Q: What is the starting design, and how does it sit on its target? The target is a DUF1659 domain-containing protein from Lactobacillus iners, and the binder is an antibody Fv.

Target: MKMKTKTVSQKVEYIFINPKYDEGEKVFTFKNLKPDADYASVVNVGKAIAKLHKGDSFKNATLIQSNEIIAE

Starting design: VH: QVQLVQSGAEVKKPGASVKVSCKASGYSSIYTFMNWMRQAPGQGLEWMGWILPLPGNTKYADKFQGRVTFTLDTSISTAYMELSRLRSDDTAVYYCARGPGAALWRLVYWGQGTLVTVSS VL: DVVMTQSPLSLPVTLGQPASISCRSSQSLVDSKGTNRLHWYLQKPGQSPQLLIYKASNRDSGVPDRFSGSGSGTDFTLKISRVEAEDVGVYYCMQFLDDTITFGQGTKLEIK

Modelled complex:
Amino acid sequence: MKMKTKTVSQKVEYIFINPKYDEGEKVFTFKNLKPDADYASVVNVGKAIAKLHKGDSFKNATLIQSNEIIAE
Amino acid sequence: QVQLVQSGAEVKKPGASVKVSCKASGYSSIYTFMNWMRQAPGQGLEWMGWILPLPGNTKYADKFQGRVTFTLDTSISTAYMELSRLRSDDTAVYYCARGPGAALWRLVYWGQGTLVTVSS
Amino acid sequence: DVVMTQSPLSLPVTLGQPASISCRSSQSLVDSKGTNRLHWYLQKPGQSPQLLIYKASNRDSGVPDRFSGSGSGTDFTLKISRVEAEDVGVYYCMQFLDDTITFGQGTKLEIK
Repeated sequence: MKMKTKTVSQKVEYIFINPKYDEGEKVFTFKNLKPDADYASVVNVGKAIAKLHKGDSFKNATLIQSNEIIAE
Repeated sequence: QVQLVQSGAEVKKPGASVKVSCKASGYSSIYTFMNWMRQAPGQGLEWMGWILPLPGNTKYADKFQGRVTFTLDTSISTAYMELSRLRSDDTAVYYCARGPGAALWRLVYWGQGTLVTVSS
Repeated sequence: DVVMTQSPLSLPVTLGQPASISCRSSQSLVDSKGTNRLHWYLQKPGQSPQLLIYKASNRDSGVPDRFSGSGSGTDFTLKISRVEAEDVGVYYCMQFLDDTITFGQGTKLEIK
């Protein structure tokens, strides 16, 4: 029996730090990210978003994938 | 979990500077705000400001603006507070403090305090 | 700057009796989500401060239920229903609305 995976969805959660936020952090989710997205471009988008919001420091991007496990 | 260990007591003359260190140990201790407070003998807590390690942003309380500098050496997980042009009313116990996360209101890890005495 | 004013500054209390501490801010501490950004710390003799109450009324983990916080906007109260010997120390209200912290002057609770 052969098993393989297929990515069926991918999203990125951008995490920003700002002392004004309730827990000091805010999460912005970007859905429907293509599976072959360039990680450097993903990070650069996060840095750009932080520059649009006064006081935000970009912390990280977290990639979340949903995969199907398929038996052949 | 997180331990904050500060440098030892110091005696300074007026006009000098003091640099207090605060070494963090434990898991994930360098990526959130580090706060500095002081407490003069017989008086209340006074917030001096914070440093956010990346990108190294600082905020100083207005009273200390121009006399205090916060720095960080991430390679040894150590924060520094330098206070210049010391006066006798700068005599106090100085504390570093932080929380487990980024919420500035949740200060659960405190250094042991560093007594700085300013006298002629 | 936000100014935090506590009263009383000295609070002698008989063991087993209630205690009440008032904290007033120079401006509303309500954030855009309706949360009161007011917190209470206790500094026991010879110890570092410890968080008691966060966001006006929430007890931190391990804080006895004889401690309660209330109030909104600019006026806040910390109550101890039955004072015990271990409650001795200095109580501070602390604001964190924007990116700065301000402590009240402190209230020294003593057993008389």

A: All structures and binding outcomes here come from computed models of the complex, not from measurement. Numbering runs sequentially along each chain, without an antibody scheme.

The antibody sits over the target loop from Pro19 to Gly24 and nearby strands. Heavy Phe33, Trp50 and Leu104 and light Phe96 surround target Pro19, while heavy Phe33 and Leu52 rest against target Ile17. Heavy Trp105 and light Arg37 hydrogen-bond to the loop's backbone. Light Lys55 forms salt bridges with target Asp22 and Glu23, and light Asp31 lies near that same Asp22.

Q: How does the first step, heavy Phe33→Met + heavy Trp105→Val + light Arg37→Glu, compare with the start?

A: It probably underperforms the start, which remains the running best. The variant cannot be placed reliably, so its contacts are unknown. The original residues touch target Ile17 and Pro19 and bond to the backbone of target Lys20 and Asp22. Removing two hydrogen-bond donors and adding an acid beside an acidic loop could both hurt, but no replacement is isolated.

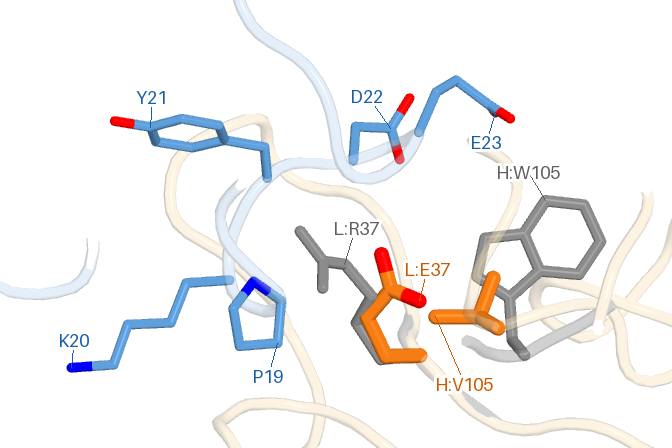
Light Arg37→Glu and heavy Trp105→Val are laid onto the earlier pose, with old side chains gray, new ones orange and target Pro19 to Glu23 blue. Here and below, any dashes link polar atoms that lie close in one sampled model; a bond that most other predictions lack is treated as absent in the text.

Q: What is the binding outcome of heavy Leu54→Tyr + light Phe96→Ile?

A: Predicted binding improves, and both replacements carry forward. Heavy position 54 trades a glancing contact with target Ser57 for one with Phe58, and light Ile96 touches target Pro19 less than phenylalanine does. The gains lie elsewhere: heavy Tyr31 meets target Ile17 and Lys59, and light Arg37 bonds to the backbone of target Pro19. The benefit may therefore come from a shift in seating.

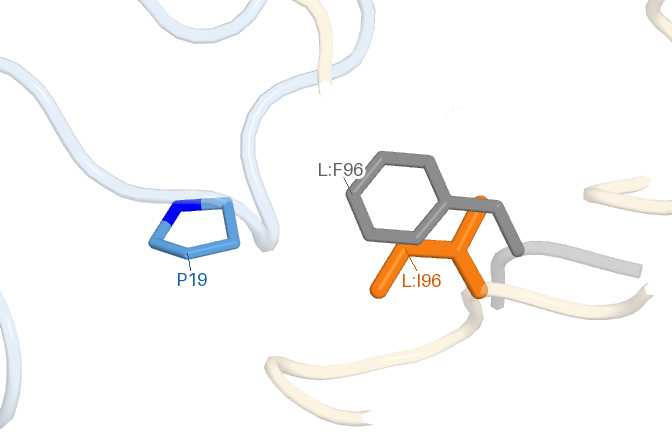
Light Phe96→Ile is shown beside target Pro19.

Q: Would heavy Trp50→Met + heavy Ala102→Thr disrupt binding?

A: Yes, binding is predicted to suffer, and the pair is dropped. In the running best, heavy Trp50 lies against target Pro19, and heavy Ala102 against target Gly24 and Glu25. Aromatic rings often pair well with proline, so losing the tryptophan may matter, but there is no dependable pose to check.

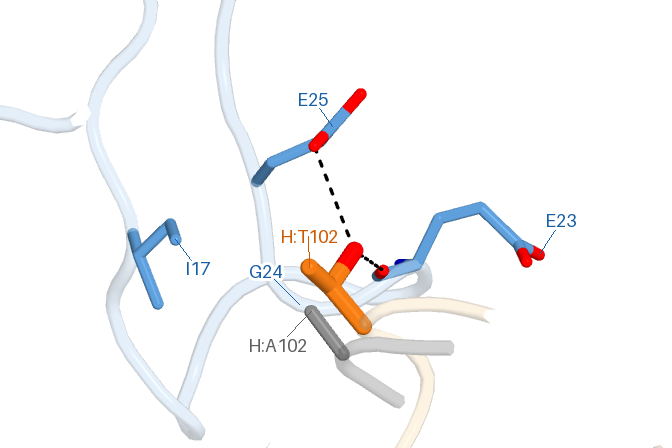
Heavy Ala102→Thr is shown with target Ile17 and Glu23 to Glu25.

Q: Does heavy Ala102→Thr + light Lys33→Asp + light Thr35→Ile make a better binder?

A: No, the prediction is a worse one. Heavy Thr102 gains contact with target Ile17 and a bond to the backbone of target Glu23. Light Ile35 leans on target Asp22, while light position 33 stays unengaged. However, light Arg37 loses its bonds to the backbone of target Pro19 and Lys20, which may outweigh those gains.

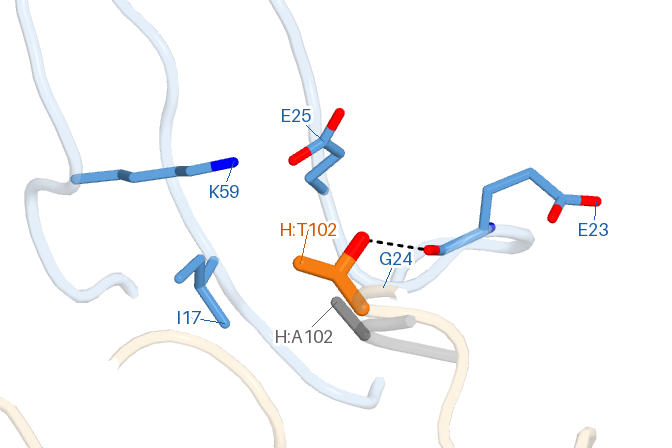
Heavy Ala102→Thr appears among target Ile17, Glu23 to Glu25 and Lys59.

Q: Is the light Thr35→Lys + light Asp98→Ser version better than the running best?

A: No, they are predicted to be on par, so neither replacement is kept. Light position 35 only grazes target Asp22 either way. Light position 98 bonds to target Lys20 backbone to backbone, which serine can do as well as aspartate.

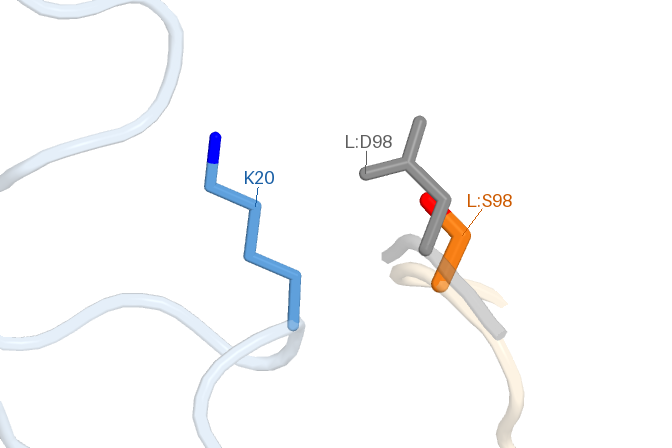
Light Asp98→Ser is shown beside target Lys20.

Q: How does heavy Phe33→Leu + heavy Ala102→Gly compare?

A: It probably matches the running best, which stays. Heavy Leu33 keeps target Pro19 but loses Ile17, and heavy Gly102 only skims the target. New contacts from heavy Leu52 to target Pro19 and Ser57 may help offset the smaller side chains.

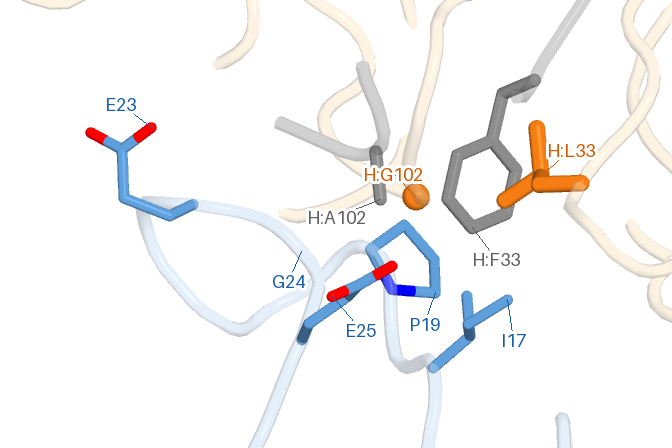
Heavy Ala102→Gly and Phe33→Leu appear with target Ile17, Pro19 and Glu23 to Glu25.

Q: How would you characterise heavy Pro55→Leu + light Arg37→Gln?

A: Predicted binding is impaired, and no trustworthy pose emerges. Heavy Pro55 only brushes target Ser57, whereas light Arg37 holds the backbone of target Pro19 and Lys20. The shorter, neutral glutamine is thus the likelier cause, though the pair cannot be separated.

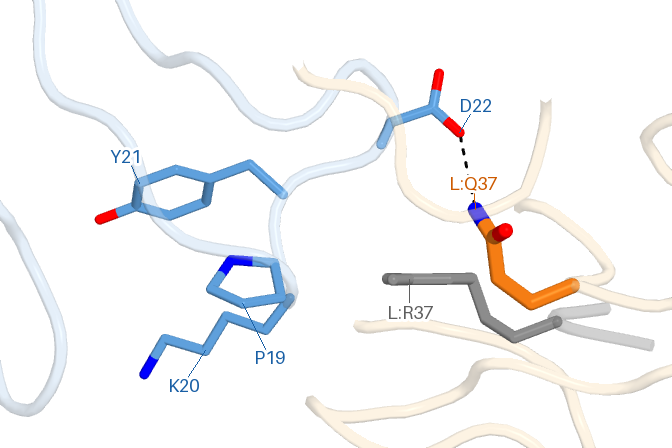
Light Arg37→Gln is shown with target Pro19 to Asp22.

Q: Would heavy Ala102→Val + heavy Leu104→Phe disrupt binding?

A: Yes, modelled binding is disrupted. Beforehand, heavy Ala102 meets target Gly24 and Glu25, and heavy Leu104 meets target Pro19. Enlarging both might crowd the loop, but the variant's placement is too uncertain to tell.

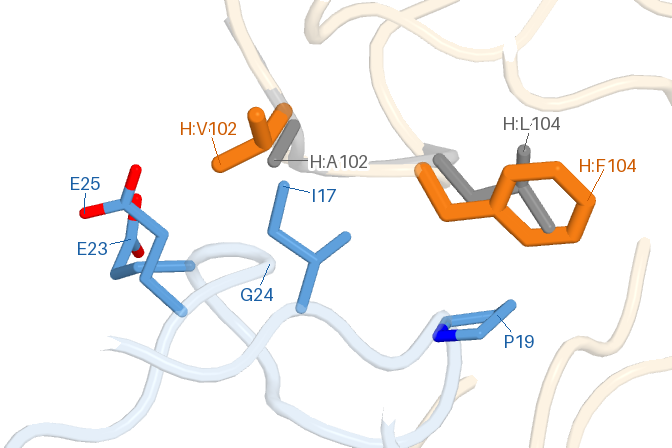
Heavy Ala102→Val and Leu104→Phe appear with target Ile17, Pro19 and Glu23 to Glu25.

Q: Does light Asp31→Asn make a better binder?

A: Yes, it is predicted to, and it joins the running best. The aspartate has no stable contact, but asparagine hydrogen-bonds to target Asp22. The amide is similar in size, sheds the negative charge and supplies a donor, which plausibly suits an acidic partner. Light Thr35 also gains a bond to target Asp22, and light Arg37 one to the backbone of target Tyr21, although light Lys55 loses its salt bridge to target Asp22.

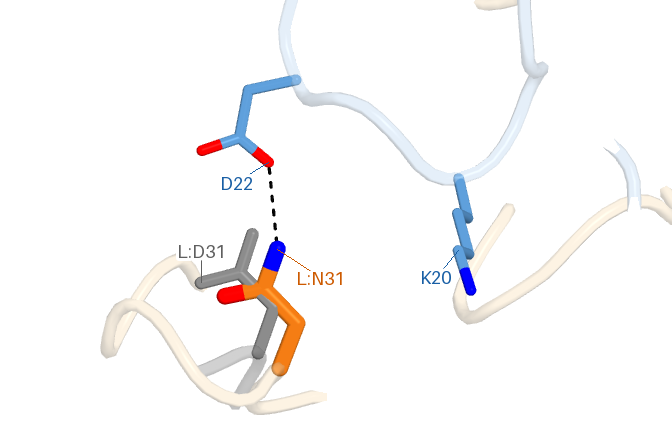
Light Asp31→Asn is shown with target Lys20 and Asp22.

Q: Is the heavy Ser29→Phe + heavy Ala102→Thr + light Thr35→Ile version better?

A: No, it is expected to be a poorer binder. Heavy position 29 makes no lasting contact either way. Heavy Thr102 again reaches target Ile17 and the Glu23 backbone, but lets go of target Glu25. Light Ile35 still touches target Asp22 but lacks the hydroxyl to bond with it, one possible cost among several.

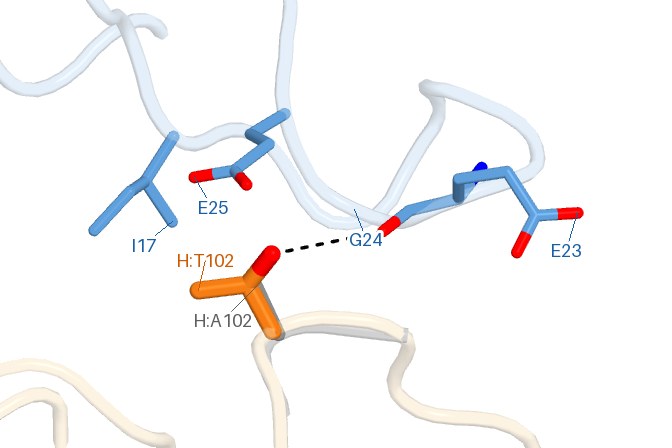
Heavy Ala102→Thr is drawn beside target Ile17 and Glu23 to Glu25.

Q: How does light Arg37→Lys affect the binder?

A: It probably underperforms the running best. Lysine keeps the salt bridge to target Asp22 and the bond to the Lys20 backbone, but loses those to target Pro19 and Tyr21. Charge alone seems insufficient: arginine's broad guanidinium group can reach several backbone carbonyls at once.

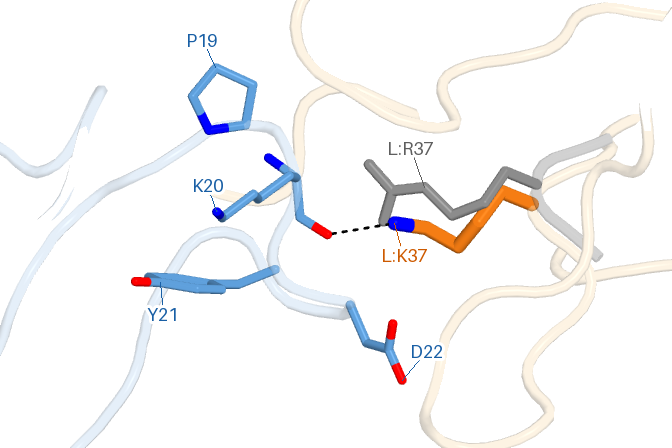
Light Arg37→Lys is shown with target Pro19 to Asp22.

Q: What is the outcome of light Asn31→Ser?

A: Computed binding is impaired. Asparagine's hydrogen bond to target Asp22 gives way to a faint touch. Serine is presumably too short, which suggests that reach matters here as well as neutrality.

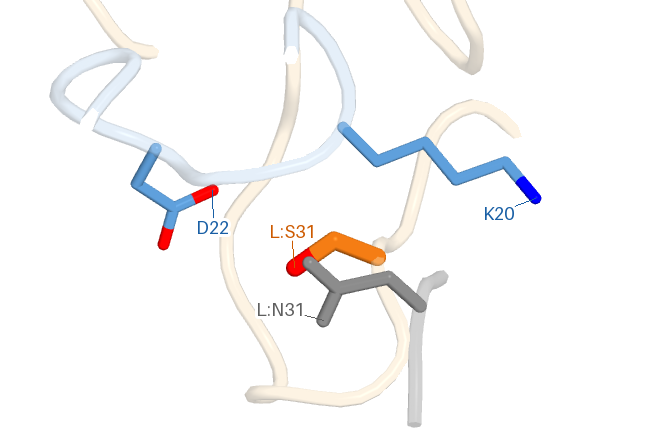
Light Asn31→Ser is shown with target Lys20 and Asp22.

Q: Would heavy Asn57→His disrupt binding?

A: No, predicted binding looks undisturbed, and the running best keeps asparagine. Both side chains hydrogen-bond to target Ser57, so histidine appears to do the same job.

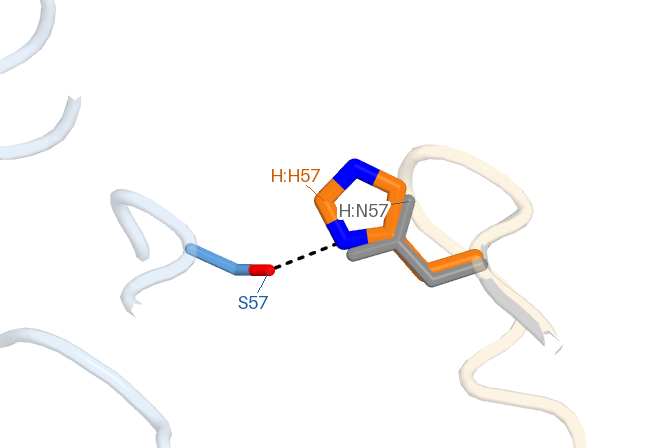
Heavy Asn57→His is shown beside target Ser57.

Q: Does heavy Leu52→Val + heavy Ala103→Leu improve the binder?

A: No, it is modelled as a worse one. Heavy position 52 moves from target Ile17 to Ser57, and heavy Leu103 touches target Glu23 without alanine's backbone bond. Heavy Tyr31 and Asn57 also lose their contacts while others form, suggesting a less favorable seating.

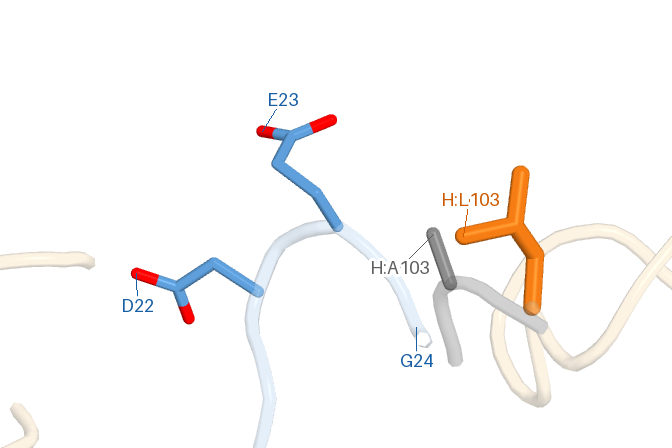
Heavy Ala103→Leu is shown with target Asp22 to Gly24.

Q: Is the light Thr35→Glu version better than the running best?

A: No, it is predicted to be a far poorer binder. Threonine rests against target Asp22 and bonds to it, whereas glutamate puts a like charge beside it. Light Asn31 loses its bond to that aspartate too. Repulsion likely unsettles this polar cluster, and a restored salt bridge from light Lys55 does not rescue it.

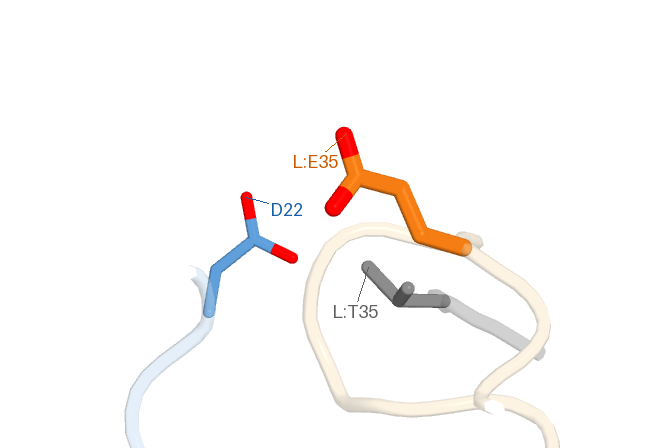
Light Thr35→Glu is shown beside target Asp22.

Q: How does heavy Tyr54→Leu + heavy Pro55→Asn + heavy Ala102→Val compare?

A: It probably outperforms the running best, and all three carry forward. Heavy Val102 keeps target Gly24 and Glu25 and adds Ile17, a natural hydrophobic partner. Heavy Asn55 takes over the bond to target Ser57 from heavy Asn57, while heavy Leu54 makes only glancing contacts. Heavy Ala103 loses its backbone bond to target Glu23. No single replacement can be credited, but valine's earlier poor showing evidently depends on context.

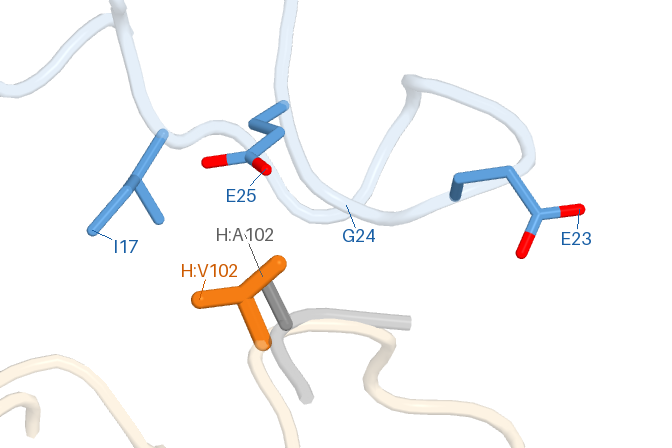
Heavy Ala102→Val is shown with target Ile17 and Glu23 to Glu25.

Q: Which design is best overall?

A: The one from that last step: VH: QVQLVQSGAEVKKPGASVKVSCKASGYSSIYTFMNWMRQAPGQGLEWMGWILPLNGNTKYADKFQGRVTFTLDTSISTAYMELSRLRSDDTAVYYCARGPGVALWRLVYWGQGTLVTVSS VL: DVVMTQSPLSLPVTLGQPASISCRSSQSLVNSKGTNRLHWYLQKPGQSPQLLIYKASNRDSGVPDRFSGSGSGTDFTLKISRVEAEDVGVYYCMQILDDTITFGQGTKLEIK

It differs from the start by heavy Pro55→Asn + heavy Ala102→Val + light Asp31→Asn + light Phe96→Ile, with heavy position 54 back at leucine. Its predicted binding is far better than the start's, and confidence in the modelled interface is moderate.

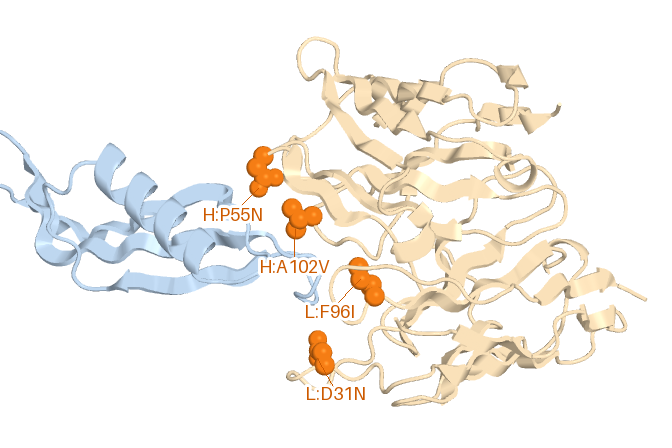
The final complex is shown with the target pale blue, the binder pale orange and side chains that differ from the start as orange spheres.

Q: What does this target want from a binder?

A: The predictions favor hydrogen-bond donors around target Asp22 and the loop's backbone. Single replacements support arginine at light 37 and asparagine at light 31, with light Thr35 and heavy Trp105 completing the network and light Lys55 pairing with target Glu23.

They also favor nonpolar cover for target Ile17 and Pro19, from heavy Tyr31, Phe33, Trp50, Val102 and Leu104, and a polar partner for target Ser57, though that evidence is less direct.

Above all, they argue against an acid beside target Asp22, and also against lysine at light 37 or serine at light 31. Threonine at heavy 102 and isoleucine at light 35 appear only in losing combinations, so both deserve caution, though neither is tested alone.